Side-chain changes in an antibody Fv against a manganese transport regulator

The target is the manganese transport regulator from Bacillales: MVISANKEKYLIEIYSNQDNEGYTRVSDLAKSLQVSVPSVSKMAKKLKDEELIEFQRYKMIKLTEKGEEVCKHLLENRHVLVQFLRYIGVDEDKVENEVKSIENTFSRDVIHLIDRFLKNTSME

The starting Fv, with its heavy and light chains each numbered sequentially: VH: QVQLVQSGAEVKKPGASVKVSCKASGYTSTRAIVEWVRQAPRQGLEWMGEINMEDGTTRLNQKFKDRVTMTRDTSTSTVYMELSSLRSEDTAVYYCARRTKAPVTFYWGQGTLVTVSS VL: DIVMTQTPLSLSVTPGQPASISCRSSQSLRNKVYGSSLYWYLHKPGQPPQLLIYEAFMRDSGVPDRFSGSGSGTDFTLKISRVEAEDVGVYYCMQRLQVPYTFGGGTKVEIK

A model of the two together, with the target as the first chain:
């Protein structure tokens, strides 16, 4: 499944802002992404149409099982890239911005190769 | 593969100091972080601090800051943890753990029992 | 310091049955890059601690898939879908968001 970079950004933020019951408020998501509430609501409708979220009453969002699986894969990929950036010496205060600028650029195959490289280097 | 070997068990009196070593064998990178964790009898795990092998800087648990010193010898891939002004509460097994800056790859030492008794 | 609270203190489990361990932090463990800086370790007698789960849900290499982590923010859970004899030991959650890194009090898992 191919999901746009912008949709991926939203999915990661939905997951990251979940409360204890698995719900994310549209207003909290808007603050986190630094976009307007209407923009969040528009993207939420698109994600709902793709069956990646449920859009609850009172502007609450919940990931579906499908949405959670996509999100976990995206976060696993981000983790590999964060490890890579740290390995090559990127300053910790820059890691967040650097990973966000490149994470949707590399194919899954390339990220897998980076992961294998990191694991082999750590064992050596 | 990396193996960590710690110095042997020690028995100390209150007020003394102990210096525990942790030596890495095999391939080692100077881009490593070495952490120390201890466990007192019938107690949980407690993080003591870490040392950056590249530049020797440390981050210490404030609970121990005035009593703990961590140093490294890059030529022998060895880290030392010295705990001073020992108390009976410091009786514990002390573990070193080595990781890269990627915080998920850990190599652990076998542990060093330090007993503090009068 | 971030206080980590684990429940229960001990579990006695029939082999093949599920187990669930809860961990709660005194403040959010969300980090700026991804997920939550929450780790799960298993400590068996006579052995050093063993990493099971990093960043709340990611299994370490070689860890069986019967282990799963979930949660975010302040509430986290480790589940073992079918407990085996080799799973006996004390389980610890640990936050690595800010120094000093802190562990939960531990949960002892035993076989009935």
């Amino acid at each position: 499944m191919v999901i746009s970079a912008n949709k991926e950004k939203y999915l990661i933020e939905i997951y990251s802002n979940q409360d204890n019951e698995g719900y994310t408020r549209v207003s909290d998501l808007a603050k986190s992404l630094q976009v307007s509430v209407p923009s969040v609501s528009k993207m939420a409708k698109k994600l709902k149409d793709e069956e990646l979220i449920e859009f609850q009453r009172y502007k609450m969002i919940k990931l579906t099982e499908k949405g959670e699986e996509v999100c976990k894969h995206l976060l696993e990929n981000r983790h590999v890239l964060v490890q890579f950036l740290r390995y090559i010496g990127v300053d910790e205060d820059k890691v967040e911005n650097e990973v966000k600028s490149i994470e949707n650029t590399f194919s899954r195959d390339v990220i897998h190769l980076i992961d294998r490289f990191l694991k082999n280097t750590s064992m050596e | 593969q990396v193996q960590l070997v710690q110095s042997g068990a020690e028995v100390k009196k209150p007020g003394a100091s102990v210096k525990v070593s942790c030596k890495a064998s095999g391939y080692t990178s100077t881009r490593a972080i070495v952490e120390w964790v201890r466990q007192a009898p019938r107690q949980g795990l407690e993080w003591m601090g870490e040392i950056n092998m590249e530049d020797g800087t440390t981050r210490l648990n404030q609970k121990f800051k005035d009593r703990v010193t961590m140093t490294r010898d890059t030529s022998t891939s060895t880290v030392y943890m010295e705990l001073s002004s020992l108390r009976s509460e410091d009786t514990a097994v002390y573990y070193c753990a080595r990781r890269t800056k990627a915080p998920v790859t850990f190599y652990w030492g076998q542990g060093t029992l330090v007993t503090v008794s009068s | 310091d971030i206080v980590m609270t684990q429940t229960p203190l001990s579990l006695s489990v029939t082999p093949g049955q599920p187990a669930s361990i809860s961990c709660r932090s005194s403040q959010s463990l969300r980090n700026k890059v991804y997920g939550s800086s929450l780790y799960w370790y298993l400590h068996k007698p006579g052995q050093p601690p063993q990493l099971l789960i990093y960043e709340a849900f990611m299994r370490d290499s070689g860890v069986p898939d019967r282990f799963s982590g979930s949660g975010s923010g302040t509430d986290f859970t480790l589940k073992i879908s079918r407990v085996e004899a080799e799973d006996v030991g004390v389980y610890y959650c640990m936050q690595r968001l800010q120094v000093p890194y802190t562990f939960g009090g531990g949960t002892k898992v035993e076989i009935k």

All structures and binding outcomes here are predictions drawn from a modeled interface, not measurements.

With heavy R31S, the binder is predicted to hold the target about as tightly as before. In CDR-H1, heavy R31 hydrogen bonds to the backbone of target Y87, whereas the much shorter serine makes no steady contact. That bond therefore seems dispensable, perhaps because water can satisfy the same groups. The starting design remains the best design so far.

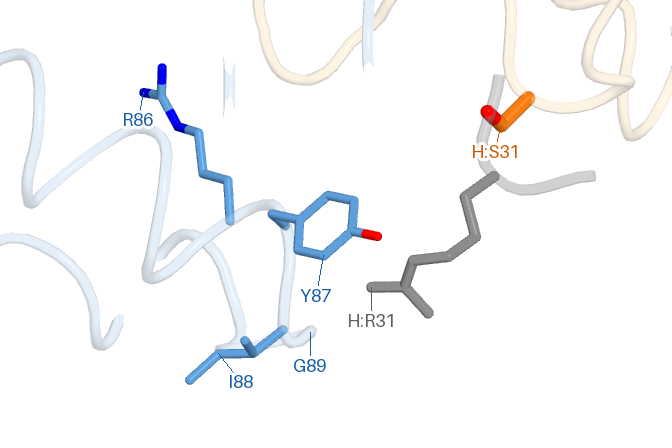
Heavy R31S beside target R86, Y87, I88 and G89, with the old side chain in gray, the new one in orange and the target's residues in blue. Each close-up shows one of several predicted models, with close polar atoms joined by dashes; the text counts only contacts that most of the models share.

The heavy R31K/light M58L variant binds the target about as well in the model. The lysine only grazes target Y87, without arginine's backbone bond. In CDR-L2, light M58 lies against target L75, E76 and H79, and leucine keeps only the contact with E76. Heavy V104 gains packing against target Q83, which may offset these losses. Neither change is kept.

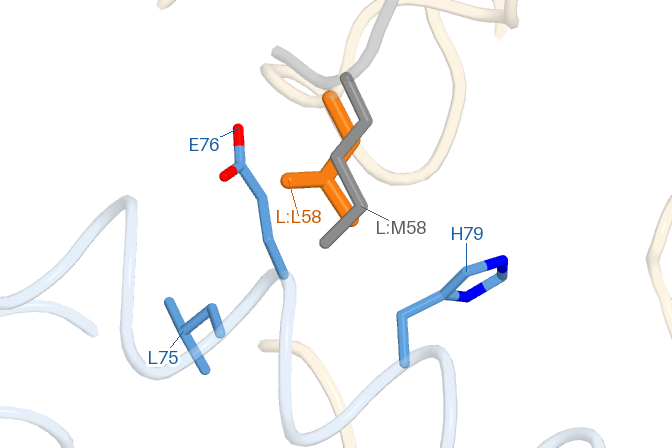
Light M58L with target L75, E76 and H79.

If the binder takes on light G35W, its engagement with the target is expected to suffer. This CDR-L1 glycine has no steady target contact, and the tryptophan variant cannot be placed with confidence. The largest side chain may be too much for the space available, though there are no reliable contacts to confirm it. Glycine stays.

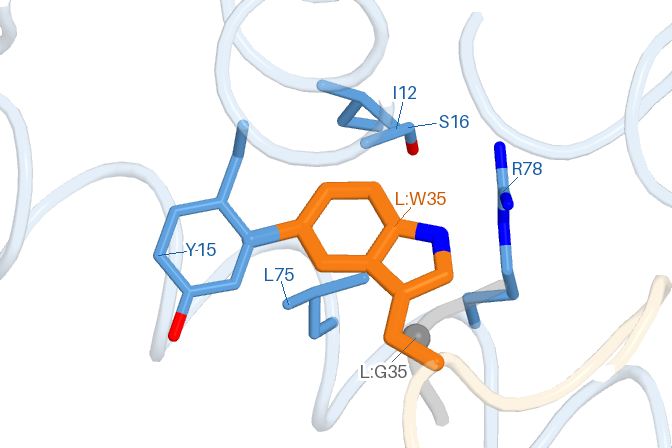
Light G35W among target I12, Y15, S16, L75 and R78.

With heavy T100I/light R30Y, predicted affinity decreases. Heavy T100, in CDR-H3, only brushes target S122, while light R30, in CDR-L1, hydrogen bonds to the backbone of target S16 and Q18. Arginine is well suited to donating such bonds, so its removal is a plausible cost. However, the variant's pose is uncertain and either change could be responsible. Both are dropped.

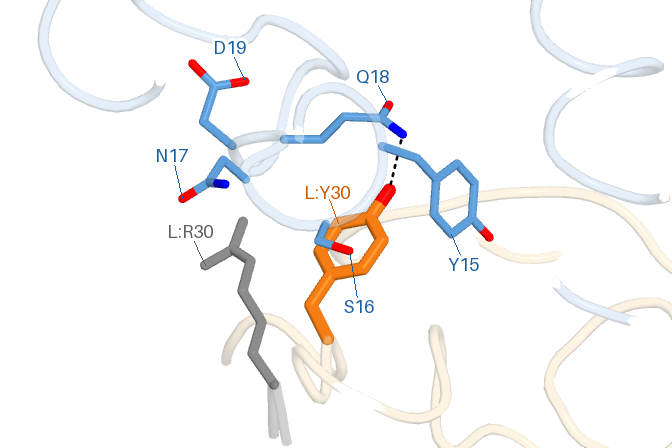
Light R30Y beside the target stretch from Y15 to D19.

Heavy R31L is a computed step back from the best design so far. Leucine cannot make arginine's bond to the backbone of target Y87, and the model finds no dependable pose. Since serine gives up the same bond without penalty, the likelier problem is a hydrophobic side chain in a spot that suits polar ones. Arginine is retained.

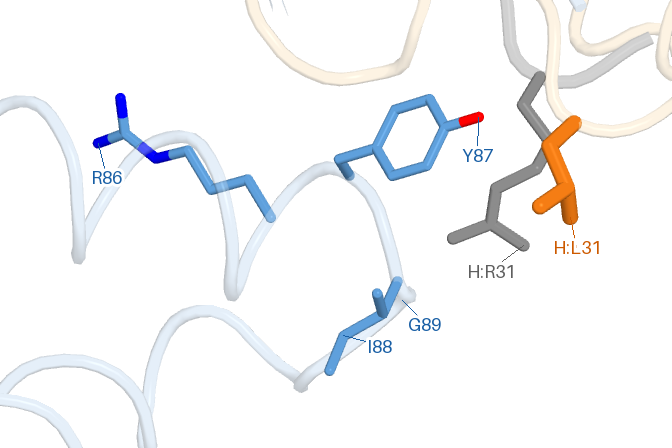
Heavy R31L with target R86, Y87, I88 and G89.

With light M58H, the binder is predicted to bind far less tightly. Methionine's flexible chain fits against target L75, E76 and H79, while the histidine variant has no trustworthy placement. A rigid, polar ring may be unable to follow this helical surface as methionine does. The change is discarded.

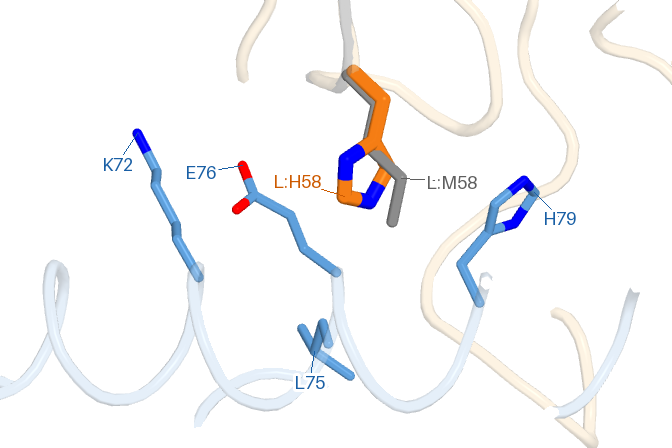
Light M58H, with the variant laid onto the earlier design's pose, near target K72, L75, E76 and H79.

The light M58S variant binds the target worse in the model and is set aside. Its pose is unresolved, so any explanation rests on chemistry: serine is probably too short and polar to replace methionine's packing against target L75, E76 and H79.

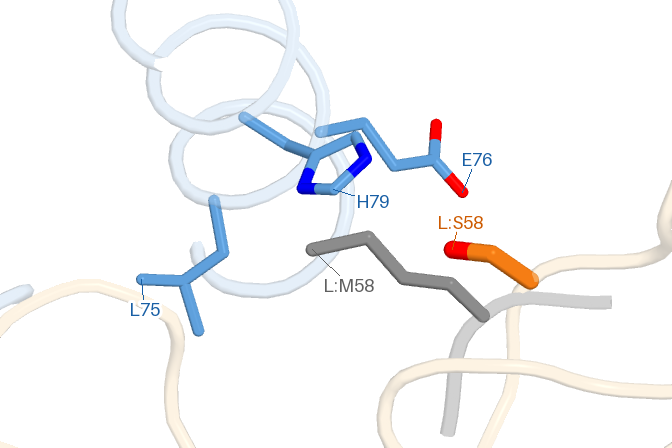
Light M58S beside target L75, E76 and H79.

If the binder takes on light M58F, its predicted engagement is impaired. Phenylalanine is hydrophobic, yet no reliable pose shows it taking over methionine's contacts. With leucine tolerated and histidine, serine and phenylalanine all unfavorable, the position seems to want a medium-sized nonpolar chain without a ring. The starting design is still the best design so far.

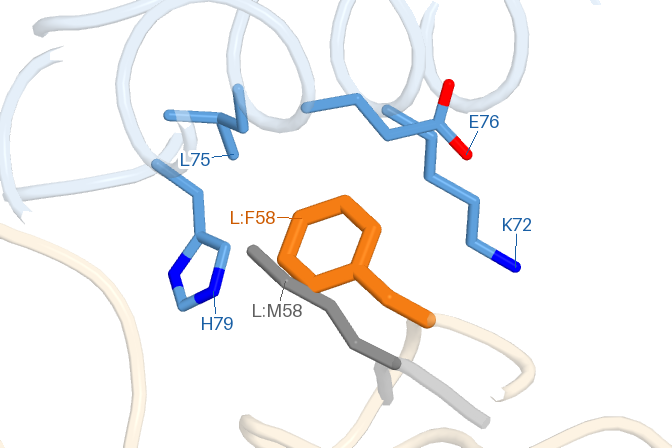
Light M58F with target K72, L75, E76 and H79.

With heavy T100R/light Y54M, predicted affinity increases greatly. Where heavy T100 only skimmed target S122, arginine reaches target T121, packing against it and hydrogen bonding to its backbone. In the light framework, Y54 rested on target H79, which methionine hardly touches. Elsewhere, heavy R31 gains a bond to the backbone of target R86 and heavy A102 settles against target R86 and Y87, while light V33 loses contact with target V82.

Arginine's reach may help seat the heavy chain, or removing the tyrosine ring may let the Fv settle differently. Neither change is tested alone, so the credit belongs to the pair. Both are carried forward in the new best design so far.

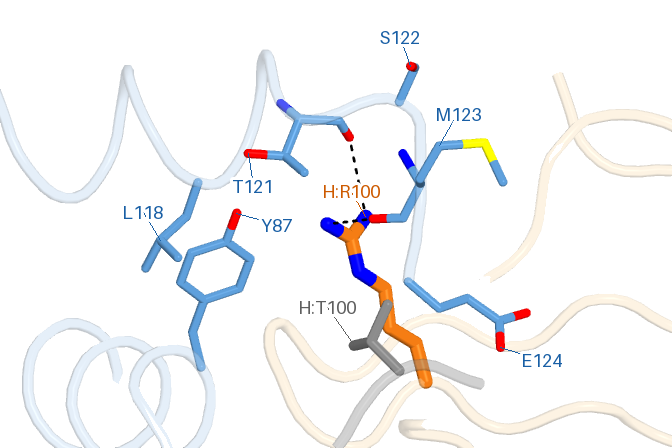
Heavy T100R among target Y87, L118, T121, S122 and E124.

Heavy P103M/light Y34T is computed to be about level with the best design so far. In CDR-H3, methionine keeps proline's contact with target L118 and adds target Q83. In CDR-L1, tyrosine hydrogen bonded to target H79 and packed against H79 and V82, whereas threonine simply rests against target R78 and H79. Heavy Y107 gains a bond to the backbone of target S122, and the backbone of heavy V104 loses its bond to target Q83. The gains and losses may cancel, and the pair is not adopted.

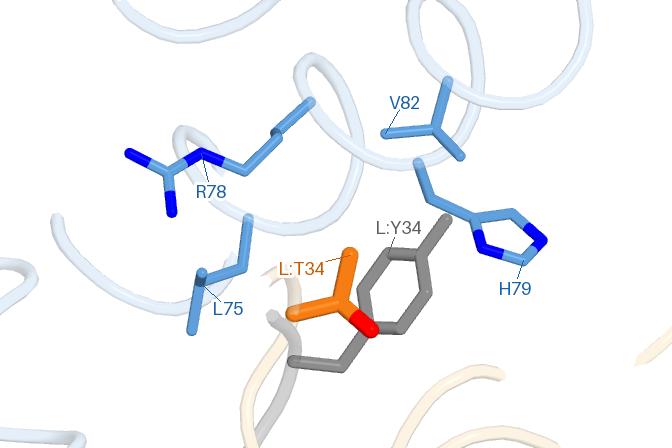
Light Y34T with target L75, R78, H79 and V82.

With light F57R, the modeled binder holds the target far less tightly. This CDR-L2 phenylalanine lies against target K72 and L75. Arginine instead contacts target Y15 and bonds to the backbone of target Q18, and the pose shifts. New contacts form, including bonds from light S70 and G71 to target N20. But heavy R31 loses its bond to target R86, heavy V104 loses its bond to target Q83, and light M58 leaves target L75.

A nonpolar ring probably suits the leucine and the lysine's hydrocarbon stem much better than another positive charge does, and it may help hold the whole Fv in position. Phenylalanine stays.

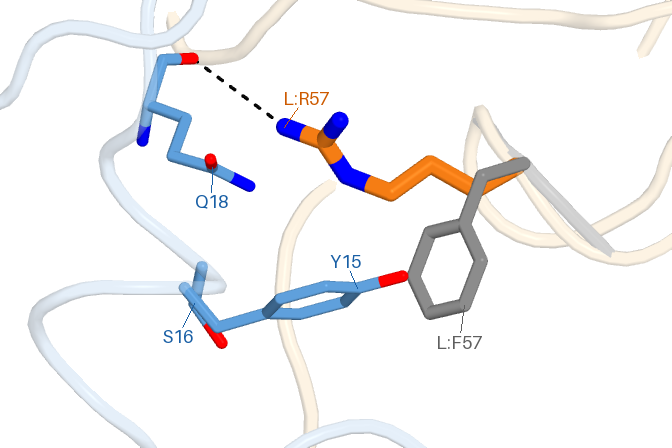
Light F57R, with the old binder laid onto the new pose, near target Y15, S16 and Q18.

The light V33Q variant is predicted to bind about as well. This CDR-L1 residue bonds to target R78 through its backbone, and that bond survives the swap. Side-chain packing moves from target R78 and E96 to V82, while neighboring light Y34 leaves target H79 and V82 for I12, E13 and S16. The loop seems to have alternative arrangements of similar worth. Valine is retained.

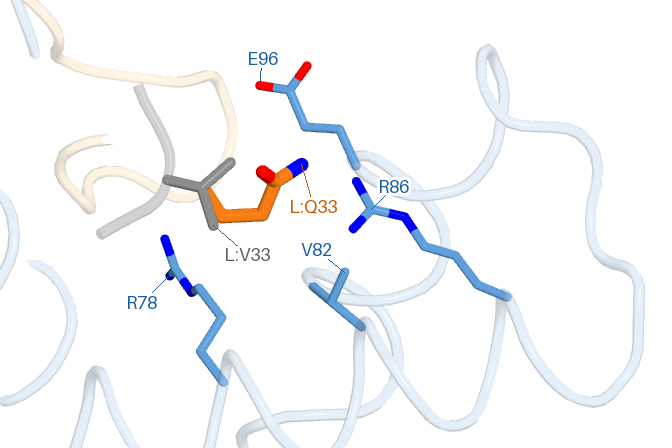
Light V33Q with target R78, V82, R86 and E96.

If the binder takes on light G35L, its engagement is expected to improve. Leucine packs against target L75 and H79, where glycine offered no steady contact. Light Y34 moves from target H79 to I12, light E55 picks up target H79, and light S72 meets target S16, although heavy R100 loses its bond to target T121. Tryptophan fared worse here in the starting design, so the site plausibly has room for a moderate hydrophobic side chain but not a bulky ring system. Light G35L joins the best design so far.

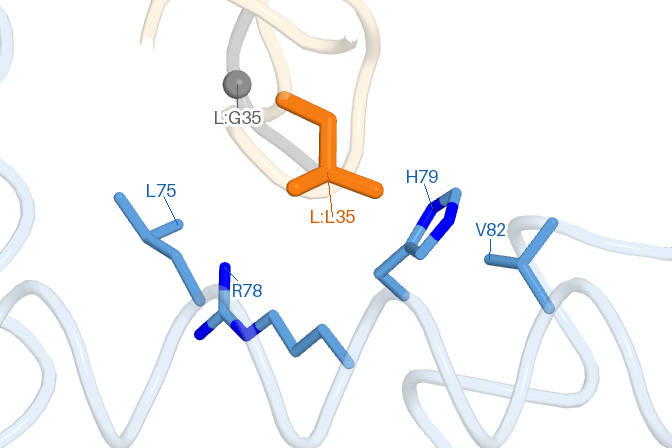
Light G35L, with the old binder laid onto the new pose, beside target L75, R78, H79 and V82.

With light Y34D, predicted affinity increases. Tyrosine at this stage lies against target I12 and E13 and hydrogen bonds to E13. Aspartate keeps the I12 contact and forms a salt bridge with target R78, while light S72 loses its packing on target S16. Pairing opposite charges is the likely source of the gain, and it appears to outweigh the loss of the ring. This variant becomes the best design so far.

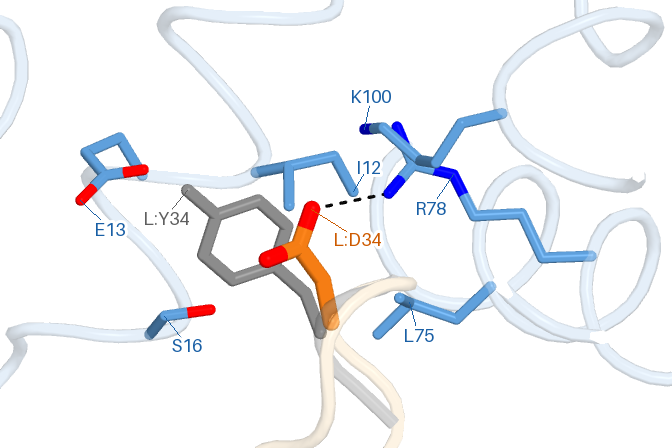
Light Y34D among target I12, E13, S16 and R78.

Light D34Q/E55N is a predicted regression from the best design so far. Glutamine still touches target I12 but trades the salt bridge for hydrogen bonds to target E13, S16 and R78. In CDR-L2, asparagine bonds to target H79, where glutamate had packed. The backbones of heavy V104 and light K32 gain bonds to target Q83 and E96, respectively, and heavy A102 loses target R86.

Extra hydrogen bonds need not help, since polar groups give up water to make them. Losing the charge pair may be the cost, but both changes remove a negative charge and their effects cannot be separated. Neither is kept.

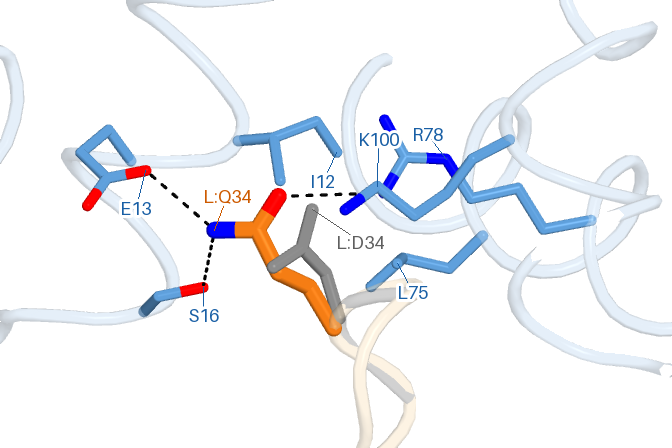
Light D34Q among target I12, E13, S16 and R78.

With heavy P103F, the binder holds the target about as tightly in the model. Proline touches target L118, and phenylalanine extends this to target Q83, Y87 and S122. Light V33 regains target V82, but heavy A102 loses target Q83 and light K32 loses target E96. The ring may redistribute packing more than it improves it, and proline stays.

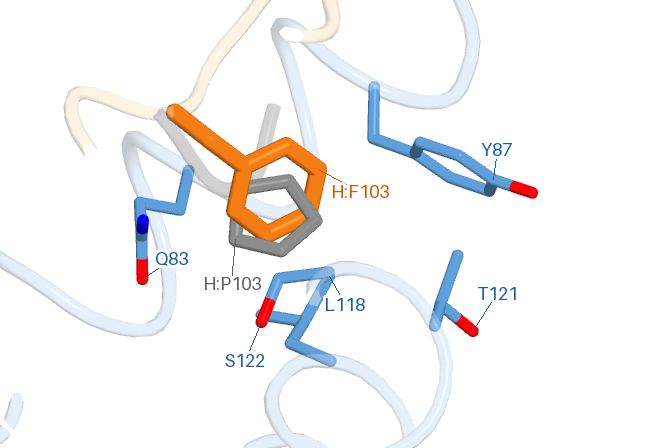
Heavy P103F with target Q83, Y87, L118, T121 and S122.

The heavy T28R/Y107N variant is predicted to bind about as well. Heavy T28 in CDR-H1 and heavy Y107 in CDR-H3 each only graze target E124. The arginine packs against E124 without forming a salt bridge, the asparagine makes no lasting contact, and the backbone of heavy V104 gains a bond to target Q83. As the end of the target chain shown, E124 may be too mobile to reward extra contact. The pair is not adopted.

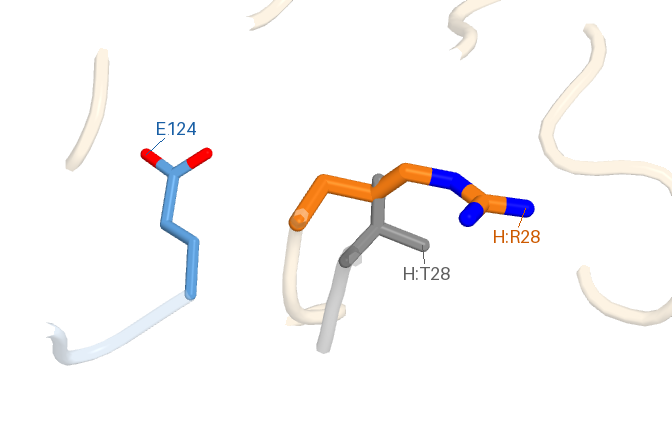
Heavy T28R beside target E124.

The best design overall carries heavy T100R and light Y34D/G35L/Y54M. It is predicted to bind far better than the start, and its interface is modeled with confidence.

Its sequence is: VH: QVQLVQSGAEVKKPGASVKVSCKASGYTSTRAIVEWVRQAPRQGLEWMGEINMEDGTTRLNQKFKDRVTMTRDTSTSTVYMELSSLRSEDTAVYYCARRRKAPVTFYWGQGTLVTVSS VL: DIVMTQTPLSLSVTPGQPASISCRSSQSLRNKVDLSSLYWYLHKPGQPPQLLIMEAFMRDSGVPDRFSGSGSGTDFTLKISRVEAEDVGVYYCMQRLQVPYTFGGGTKVEIK

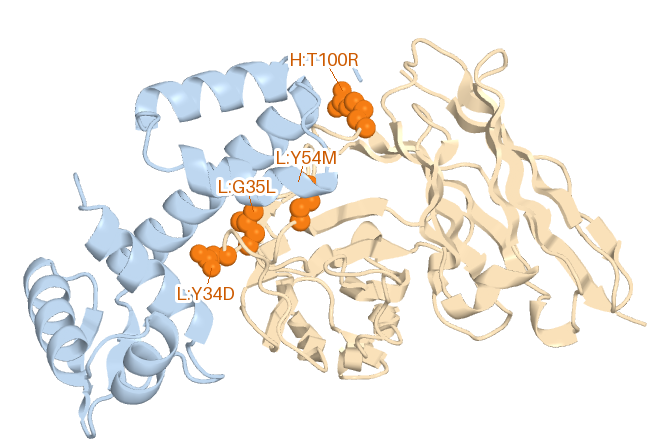
The whole final complex, with the target in pale blue, the binder in pale orange and the side chains that differ from the start as orange spheres.

The predictions favor a binder whose light chain covers target K72, L75, E76 and H79 with nonpolar side chains of suitable shape: leucine at light 35, phenylalanine at light 57 and methionine at light 58, where leucine also seems tolerable. Next to this patch, they favor aspartate at light 34 to pair with target R78. The rest of CDR-L1 supports these contacts, with light R30 engaging target E13 and S16, light N31 bonding to target E96, and the backbone of light V33 bonding to target R78.

On the heavy side, A102 and P103 cover target Q83, R86, Y87 and L118. Arginine at heavy 100, which ends up against target E124, is favored together with methionine at light 54, though their separate contributions are unknown. Heavy 31 accepts the polar side chains tried, and extra bulk at heavy 103 brings no clear gain.

The predictions argue against arginine at light 57, rings or serine at light 58, tryptophan at light 35 and leucine at heavy 31. Heavy T100I/light R30Y and light D34Q/E55N are disfavored as pairs. Across the series, they favor well-fitted nonpolar packing and a matched charge over simply adding contacts.